The starting design is an antibody Fv modelled against a strand-rich surface of a cupin domain-containing protein from Mycobacteriaceae.

Target sequence: MLLAGPASATPGTGVQVETLSKNTVNGVDYIVTQITVAPGGGTGWHYHPGEVFGFIKEGTMTHYGPNCLVDDVFATGVPVKEGVGPGFVHNGRNEGSTPLVMEVVYINPVGTPLSVEVPEPENCTIP

Starting design: VH: EVQLVESGGGLIQPGGSLRLSCAASGLDIDDYRMHWVRQAPGKGLEWVSVLFFFDAPIYADSVKGRFTISRNNSKNTLYLQMNSLRAEDTAIYYCARQVRLPLDSWGQGTLVTVSS VL: DIQMTQSPSSVSASVGDRVTITCRASQGNRYLLAWYQQKPGKAPQLLIYAGNRLHSGVPPRFSGSGSGTDFTLTITSLQPEDFASYYCQQRDLSGRITFGGGTKVEIK

Heavy- and light-chain residues carry the prefixes H: and L:, and unprefixed residues belong to the target. Numbering is sequential along each chain and follows no antibody scheme. All structures, gains, losses and ties described here are computed estimates, not measurements.

CDR-H1 meets K81, while the phenylalanines of CDR-H2 cover F53 and the strand from V78 to K81. H:R33, H:R100 and L:R91 pair with the acidic patch at D71 and D72, and the light chain also follows L69, V70, V73 and A75. This design is the initial reference, and only a mutant predicted to be better replaces it.

The first mutant substitutes R to T at position H:33, which forms a salt bridge with D72, and F to N at H:54, which rests on F53. Its predicted binding is on a par with the reference. H:T33 makes no steady contact, H:N54 lies against P79, H:D30 loses its backbone hydrogen bond to K81, and H:F52 leaves V78. The salt bridge seems dispensable here, perhaps because other arginines serve the acidic patch.

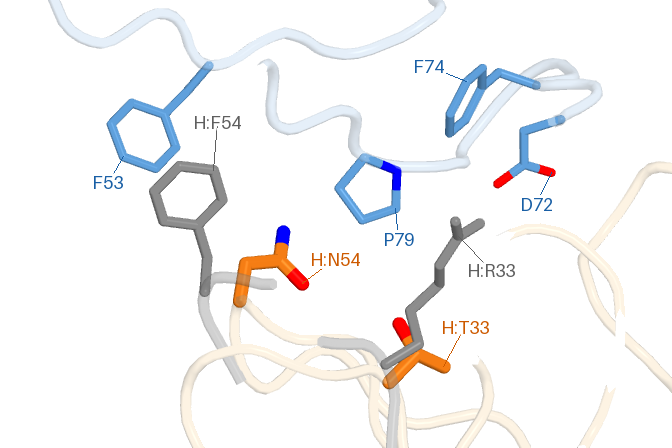
H:F54N and H:R33T near F53, D72 and P79, with old side chains gray, new ones orange and target residues blue. Dashes in these pictures mark polar contacts in a single prediction; the text follows the consensus of the predictions, so the two can differ.

R to K at H:100 alters a salt-bridge partner of D71 and E82, and Y to N at L:31 replaces a ring touching V70. The probable effect is severe impairment. No reliable bound structure emerges, so contacts cannot explain it, although asparagine offers valine little nonpolar surface.

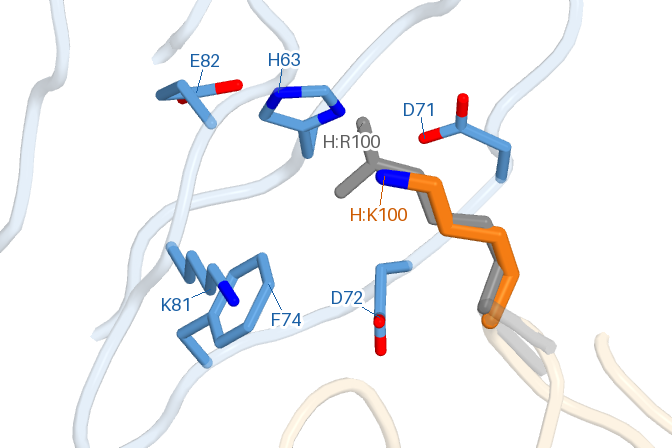
H:R100K near D71, D72 and E82.

Next, R to M at H:33, the partner of D72, accompanies L to F at L:93, which touches A75. Put simply, the model has this mutant sticking far less tightly. Its placement is uncertain. Since losing H:R33 was tolerated earlier, crowding by L:F93 is plausible, but methionine may also contribute.

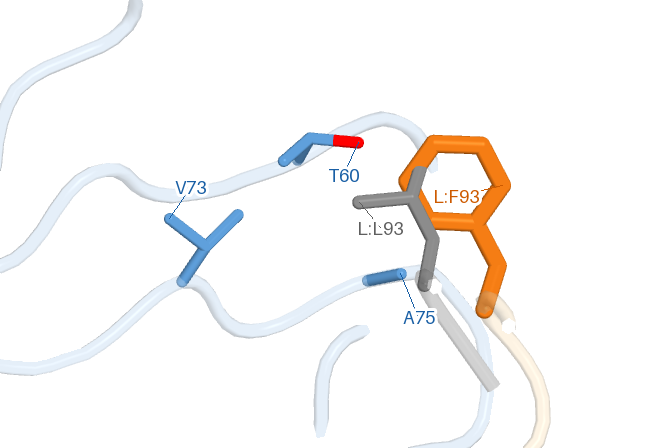
L:L93F near V73 and A75.

F to E at H:53 replaces the ring over P79, V80 and K81, while L to H at H:101 changes a residue that contacts D71 and D72 and bonds backbone to backbone with D71. Modelling suggests a large loss of affinity. No dependable pose remains; a charge may be costly against proline and valine.

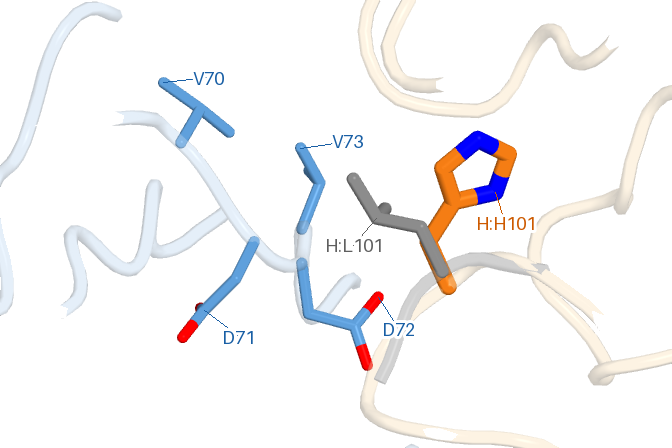
H:L101H near D71 and D72.

F to W at H:53, over the same stretch, comes with H to Q at L:55, which has no steady target contact. The change is predicted to help binding greatly, and this mutant becomes the reference. H:W53 keeps P79, V80 and K81 and adds F74, although H:D30 loses its hydrogen bond. L:Q55 remains out of contact, so the broader indole is the likely, though not isolated, cause.

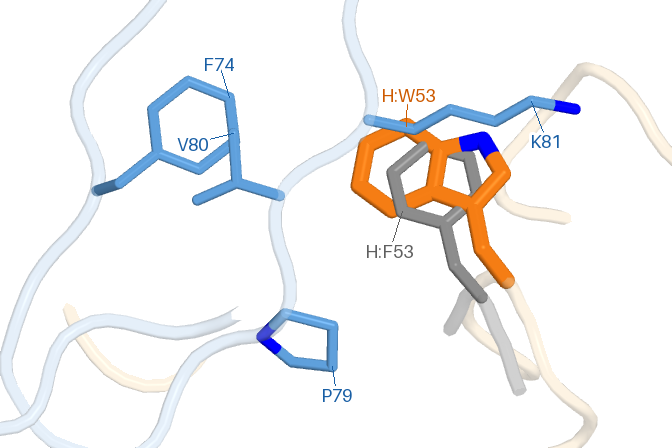
H:F53W near F74, P79, V80 and K81.

F to M at H:54, against F53, is paired with R to K at H:100, now bridging D71, D72 and E82. Compared with the reference, they produce much looser predicted binding. The complex is too uncertain to show why.

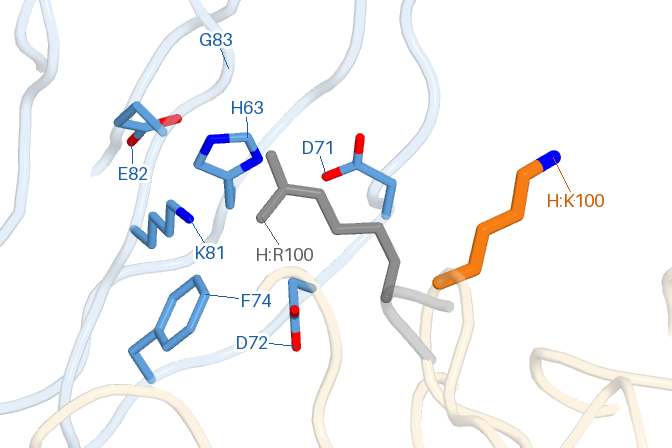
H:R100K laid onto the reference pose, near D71, D72 and E82.

Another mutant combines F to L at H:54, R to Q at H:100 and L to F at H:101, altering the F53 contact and both CDR-H3 contacts with D71 and D72. The computed result is a heavy loss. No trustworthy pose is found, but neutral glutamine cannot form salt bridges, which may matter at this acidic patch.

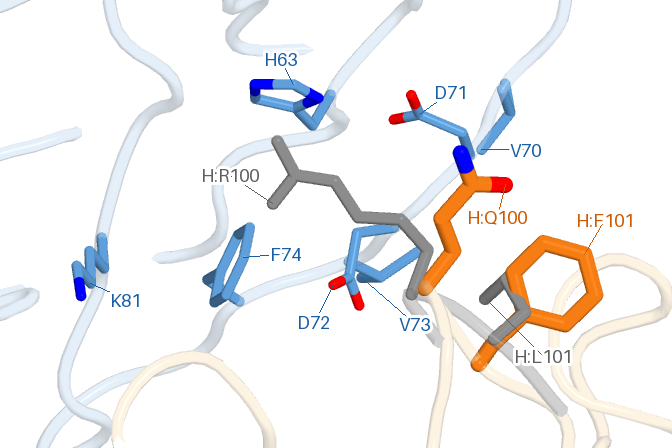
H:R100Q and H:L101F laid onto the reference pose, near D71 and D72.

D to Y at H:31, the salt-bridge partner of K81, joins W to F at H:53, over F74 and P79, and R to V at H:100, at the acidic patch. Severe impairment is probable. The binder cannot be placed reliably, perhaps because it gives up charge pairing and aromatic surface together.

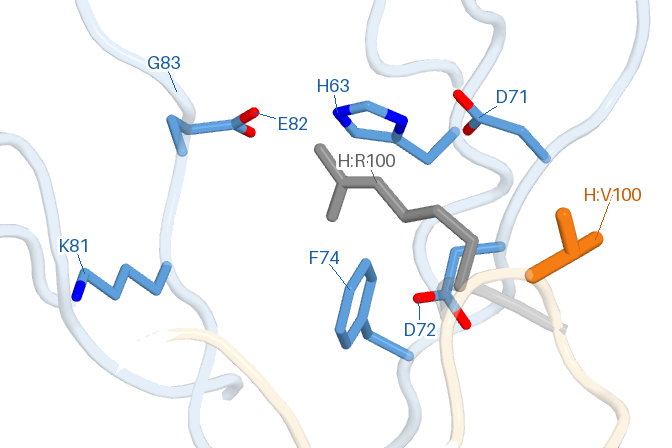
H:R100V laid onto the reference pose, near D71, D72 and E82.

D to V at H:30 and A to K at H:56 change residues that graze K81 and P79, respectively, while W to D at H:53 replaces the indole beside F74. The mutant is expected to stick far less tightly. Its pose is unresolved, but charged side chains plausibly suit the nonpolar surface around P79 poorly.

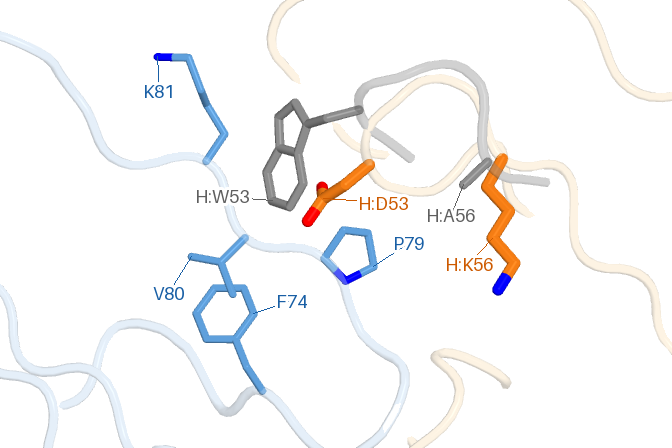
H:W53D and H:A56K near F74, P79 and K81.

W to F at H:53, over F74 and P79 to K81, is combined with I to L at the noncontacting H:58 and R to K at H:100, among the acids. Modelling suggests the binder loses affinity. H:F53 retains only K81, and H:K100 touches D71 without a salt bridge. H:L58 stays clear, while H:F54 gains P79. The smaller ring's reduced coverage may account for the loss.

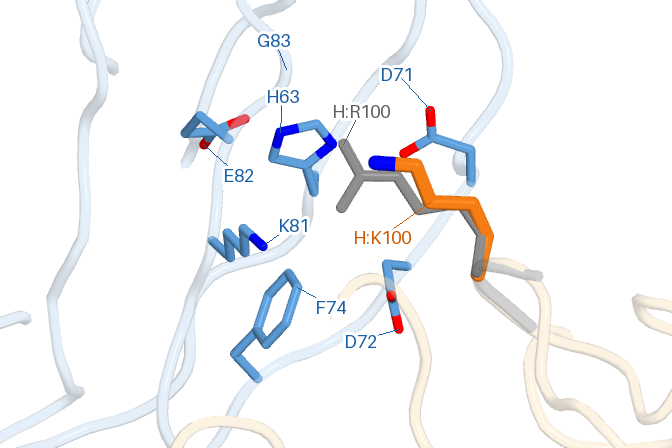
H:R100K near D71, D72 and E82.

F to M at H:52, on V78 and P79, and A to V at H:56, grazing P79, accompany R to K at H:100, the partner of D71, D72 and E82. The change helps predicted binding, and the mutant becomes the reference. H:M52 and H:V56 both lie against P79, and H:K100 bridges only D71. Lysine also appeared in poorer mutants, so a better fit around P79 may be responsible.

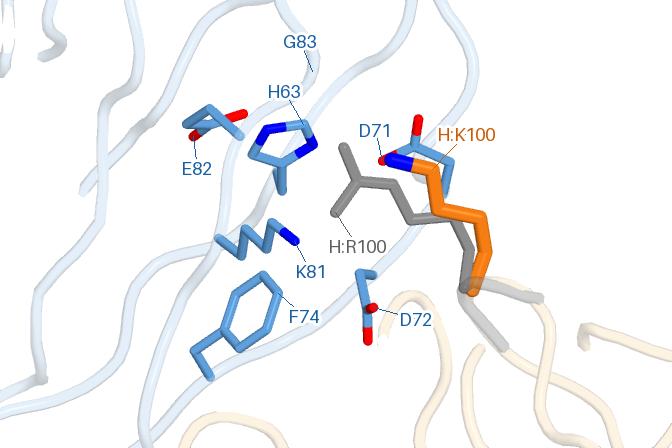
H:R100K shown with D71, D72 and E82.

F to V at H:54, now touching F53 and P79, comes with Y to V at L:31, beside V70. Together they produce far looser computed binding. No credible pose results; short, branched valines may fail to reach what the rings covered.

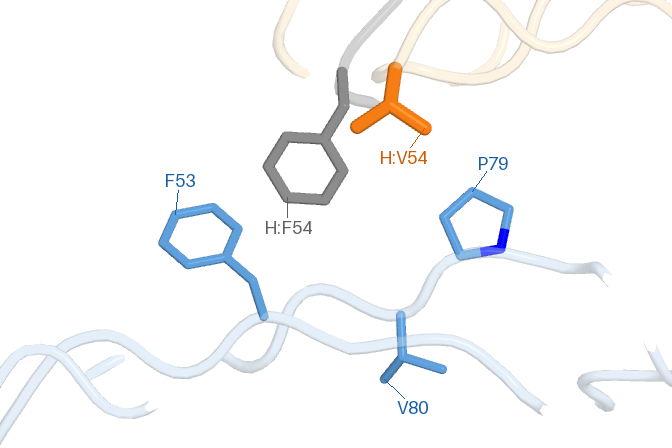
H:F54V near F53 and P79.

M to L at H:52, on P79, is paired with Y to F at L:31, on V70. The predicted result is parity with the reference, which is retained. Both contacts persist, suggesting that neither the sulfur nor the hydroxyl is essential.

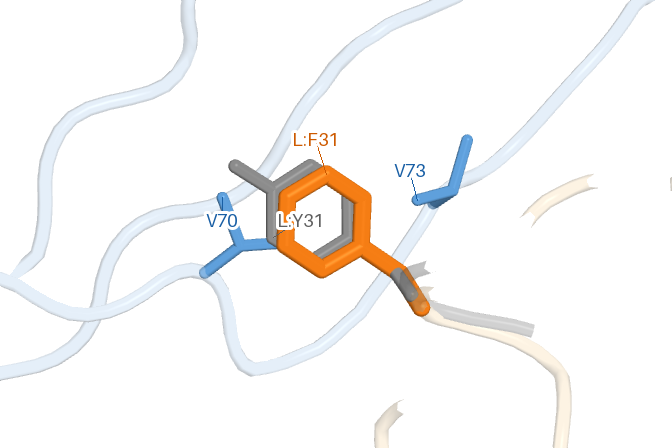
L:Y31F near V70 and V73.

D to T at H:31, the partner of K81, joins W to Y at H:53 and F to N at H:54, which between them cover F53, F74 and P79 to K81. The probable outcome is strong impairment. H:T31 only brushes K81, H:Y53 keeps K81 alone, H:N54 keeps only P79, and H:V56 leaves P79. Asparagine was tolerated earlier, so the lost indole and salt bridge are likelier causes.

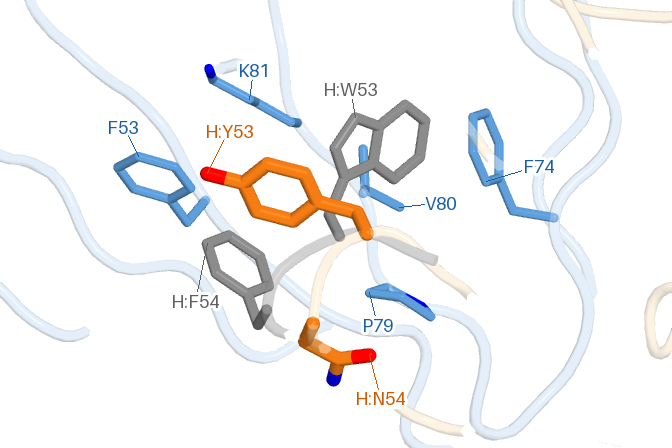
H:W53Y and H:F54N near F53, F74, P79 and K81.

F to M at H:54, on F53 and P79, accompanies I to L at H:58, which has no steady contact. The model has this mutant sticking more tightly, and it becomes the reference. H:M54 keeps both partners, H:L58 stays clear, and H:D30 regains its hydrogen bond to K81. Meanwhile H:K100 loses its salt bridge and L:L32 slips from V73. Flexible methionine may suit the remodelled loop, but both substitutions also occurred in poorer mutants, so context appears to matter.

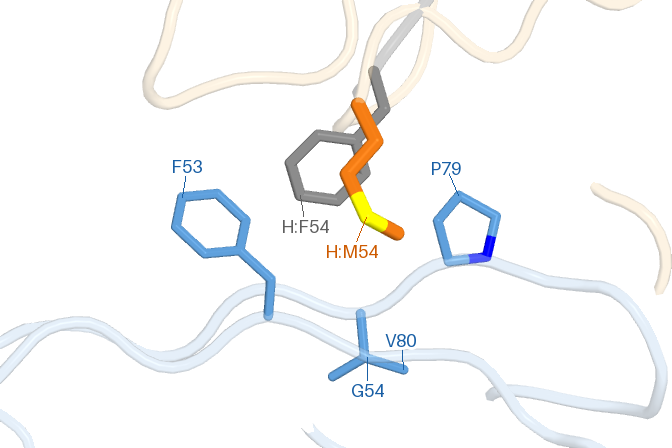
H:F54M near F53 and P79.

D to L at H:30, bonded to K81, is combined with V to D at H:56, on P79, and L to I at L:93, on V73 and A75. Modelling suggests a steep loss of affinity. The pose is unreliable, though removing a charge from beside K81 and placing one against P79 could both be costly.

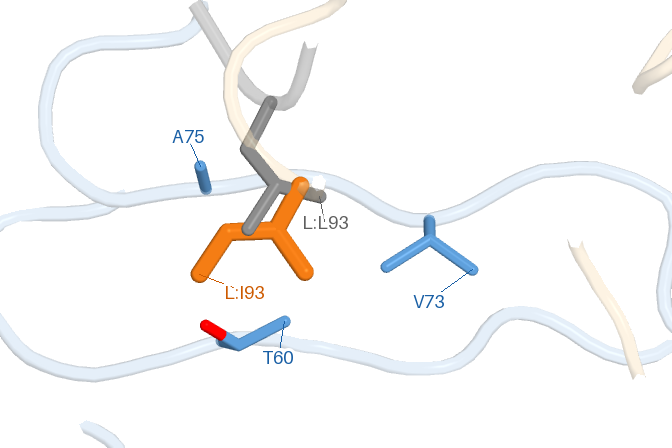
L:L93I near V73 and A75.

L to M at L:32, which skims V73, comes with R to K at L:53, which touches L69 and hydrogen-bonds to the V70 backbone. The change is predicted to hurt binding. L:M32 settles against V73 and H:K100 recovers its salt bridge with D71, but L:K53 keeps only L69. The lost hydrogen bond may outweigh those gains.

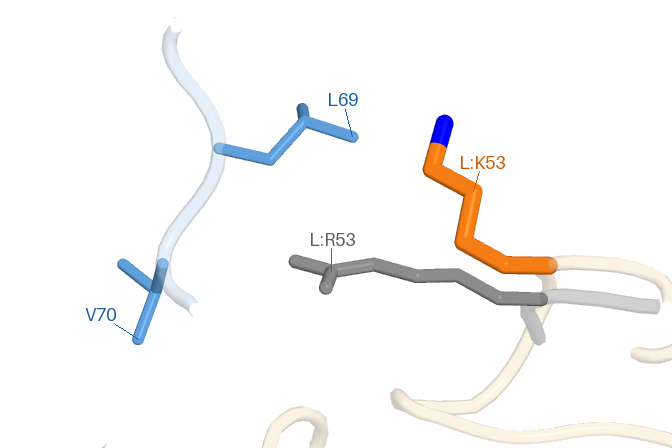
L:R53K near L69 and V70.

The best design is therefore the last reference, carrying H:M52, H:W53, H:M54, H:V56, H:L58, H:K100 and L:Q55. Its interface is modelled with confidence, and its predicted binding is far better than that of the starting design.

Final design: VH: EVQLVESGGGLIQPGGSLRLSCAASGLDIDDYRMHWVRQAPGKGLEWVSVLMWMDVPLYADSVKGRFTISRNNSKNTLYLQMNSLRAEDTAIYYCARQVKLPLDSWGQGTLVTVSS VL: DIQMTQSPSSVSASVGDRVTITCRASQGNRYLLAWYQQKPGKAPQLLIYAGNRLQSGVPPRFSGSGSGTDFTLTITSLQPEDFASYYCQQRDLSGRITFGGGTKVEIK

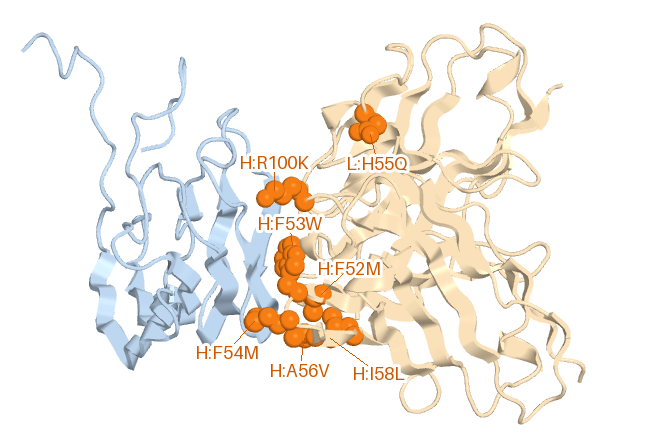
The final complex, with the target pale blue, the binder pale orange and side chains that differ from the start as orange spheres.

Although no substitution was tested alone, the predictions favor nonpolar cover around P79: tryptophan at H:53 reaching F74, methionine or leucine at H:52, valine at H:56 and, in that setting, methionine at H:54. They favor aspartates at H:30 and H:31 beside K81, and positive charge near D71 and D72, supplied by H:R33, L:R91 and lysine or arginine at H:100. They also favor keeping leucine at H:101 and L:93, an aromatic ring at L:31 against V70, and arginine at L:53 to reach the V70 backbone. The substitutions to avoid, on this evidence, are charges at H:53 or H:56, a smaller ring in place of H:W53, neutral residues at H:100 and small side chains at L:31.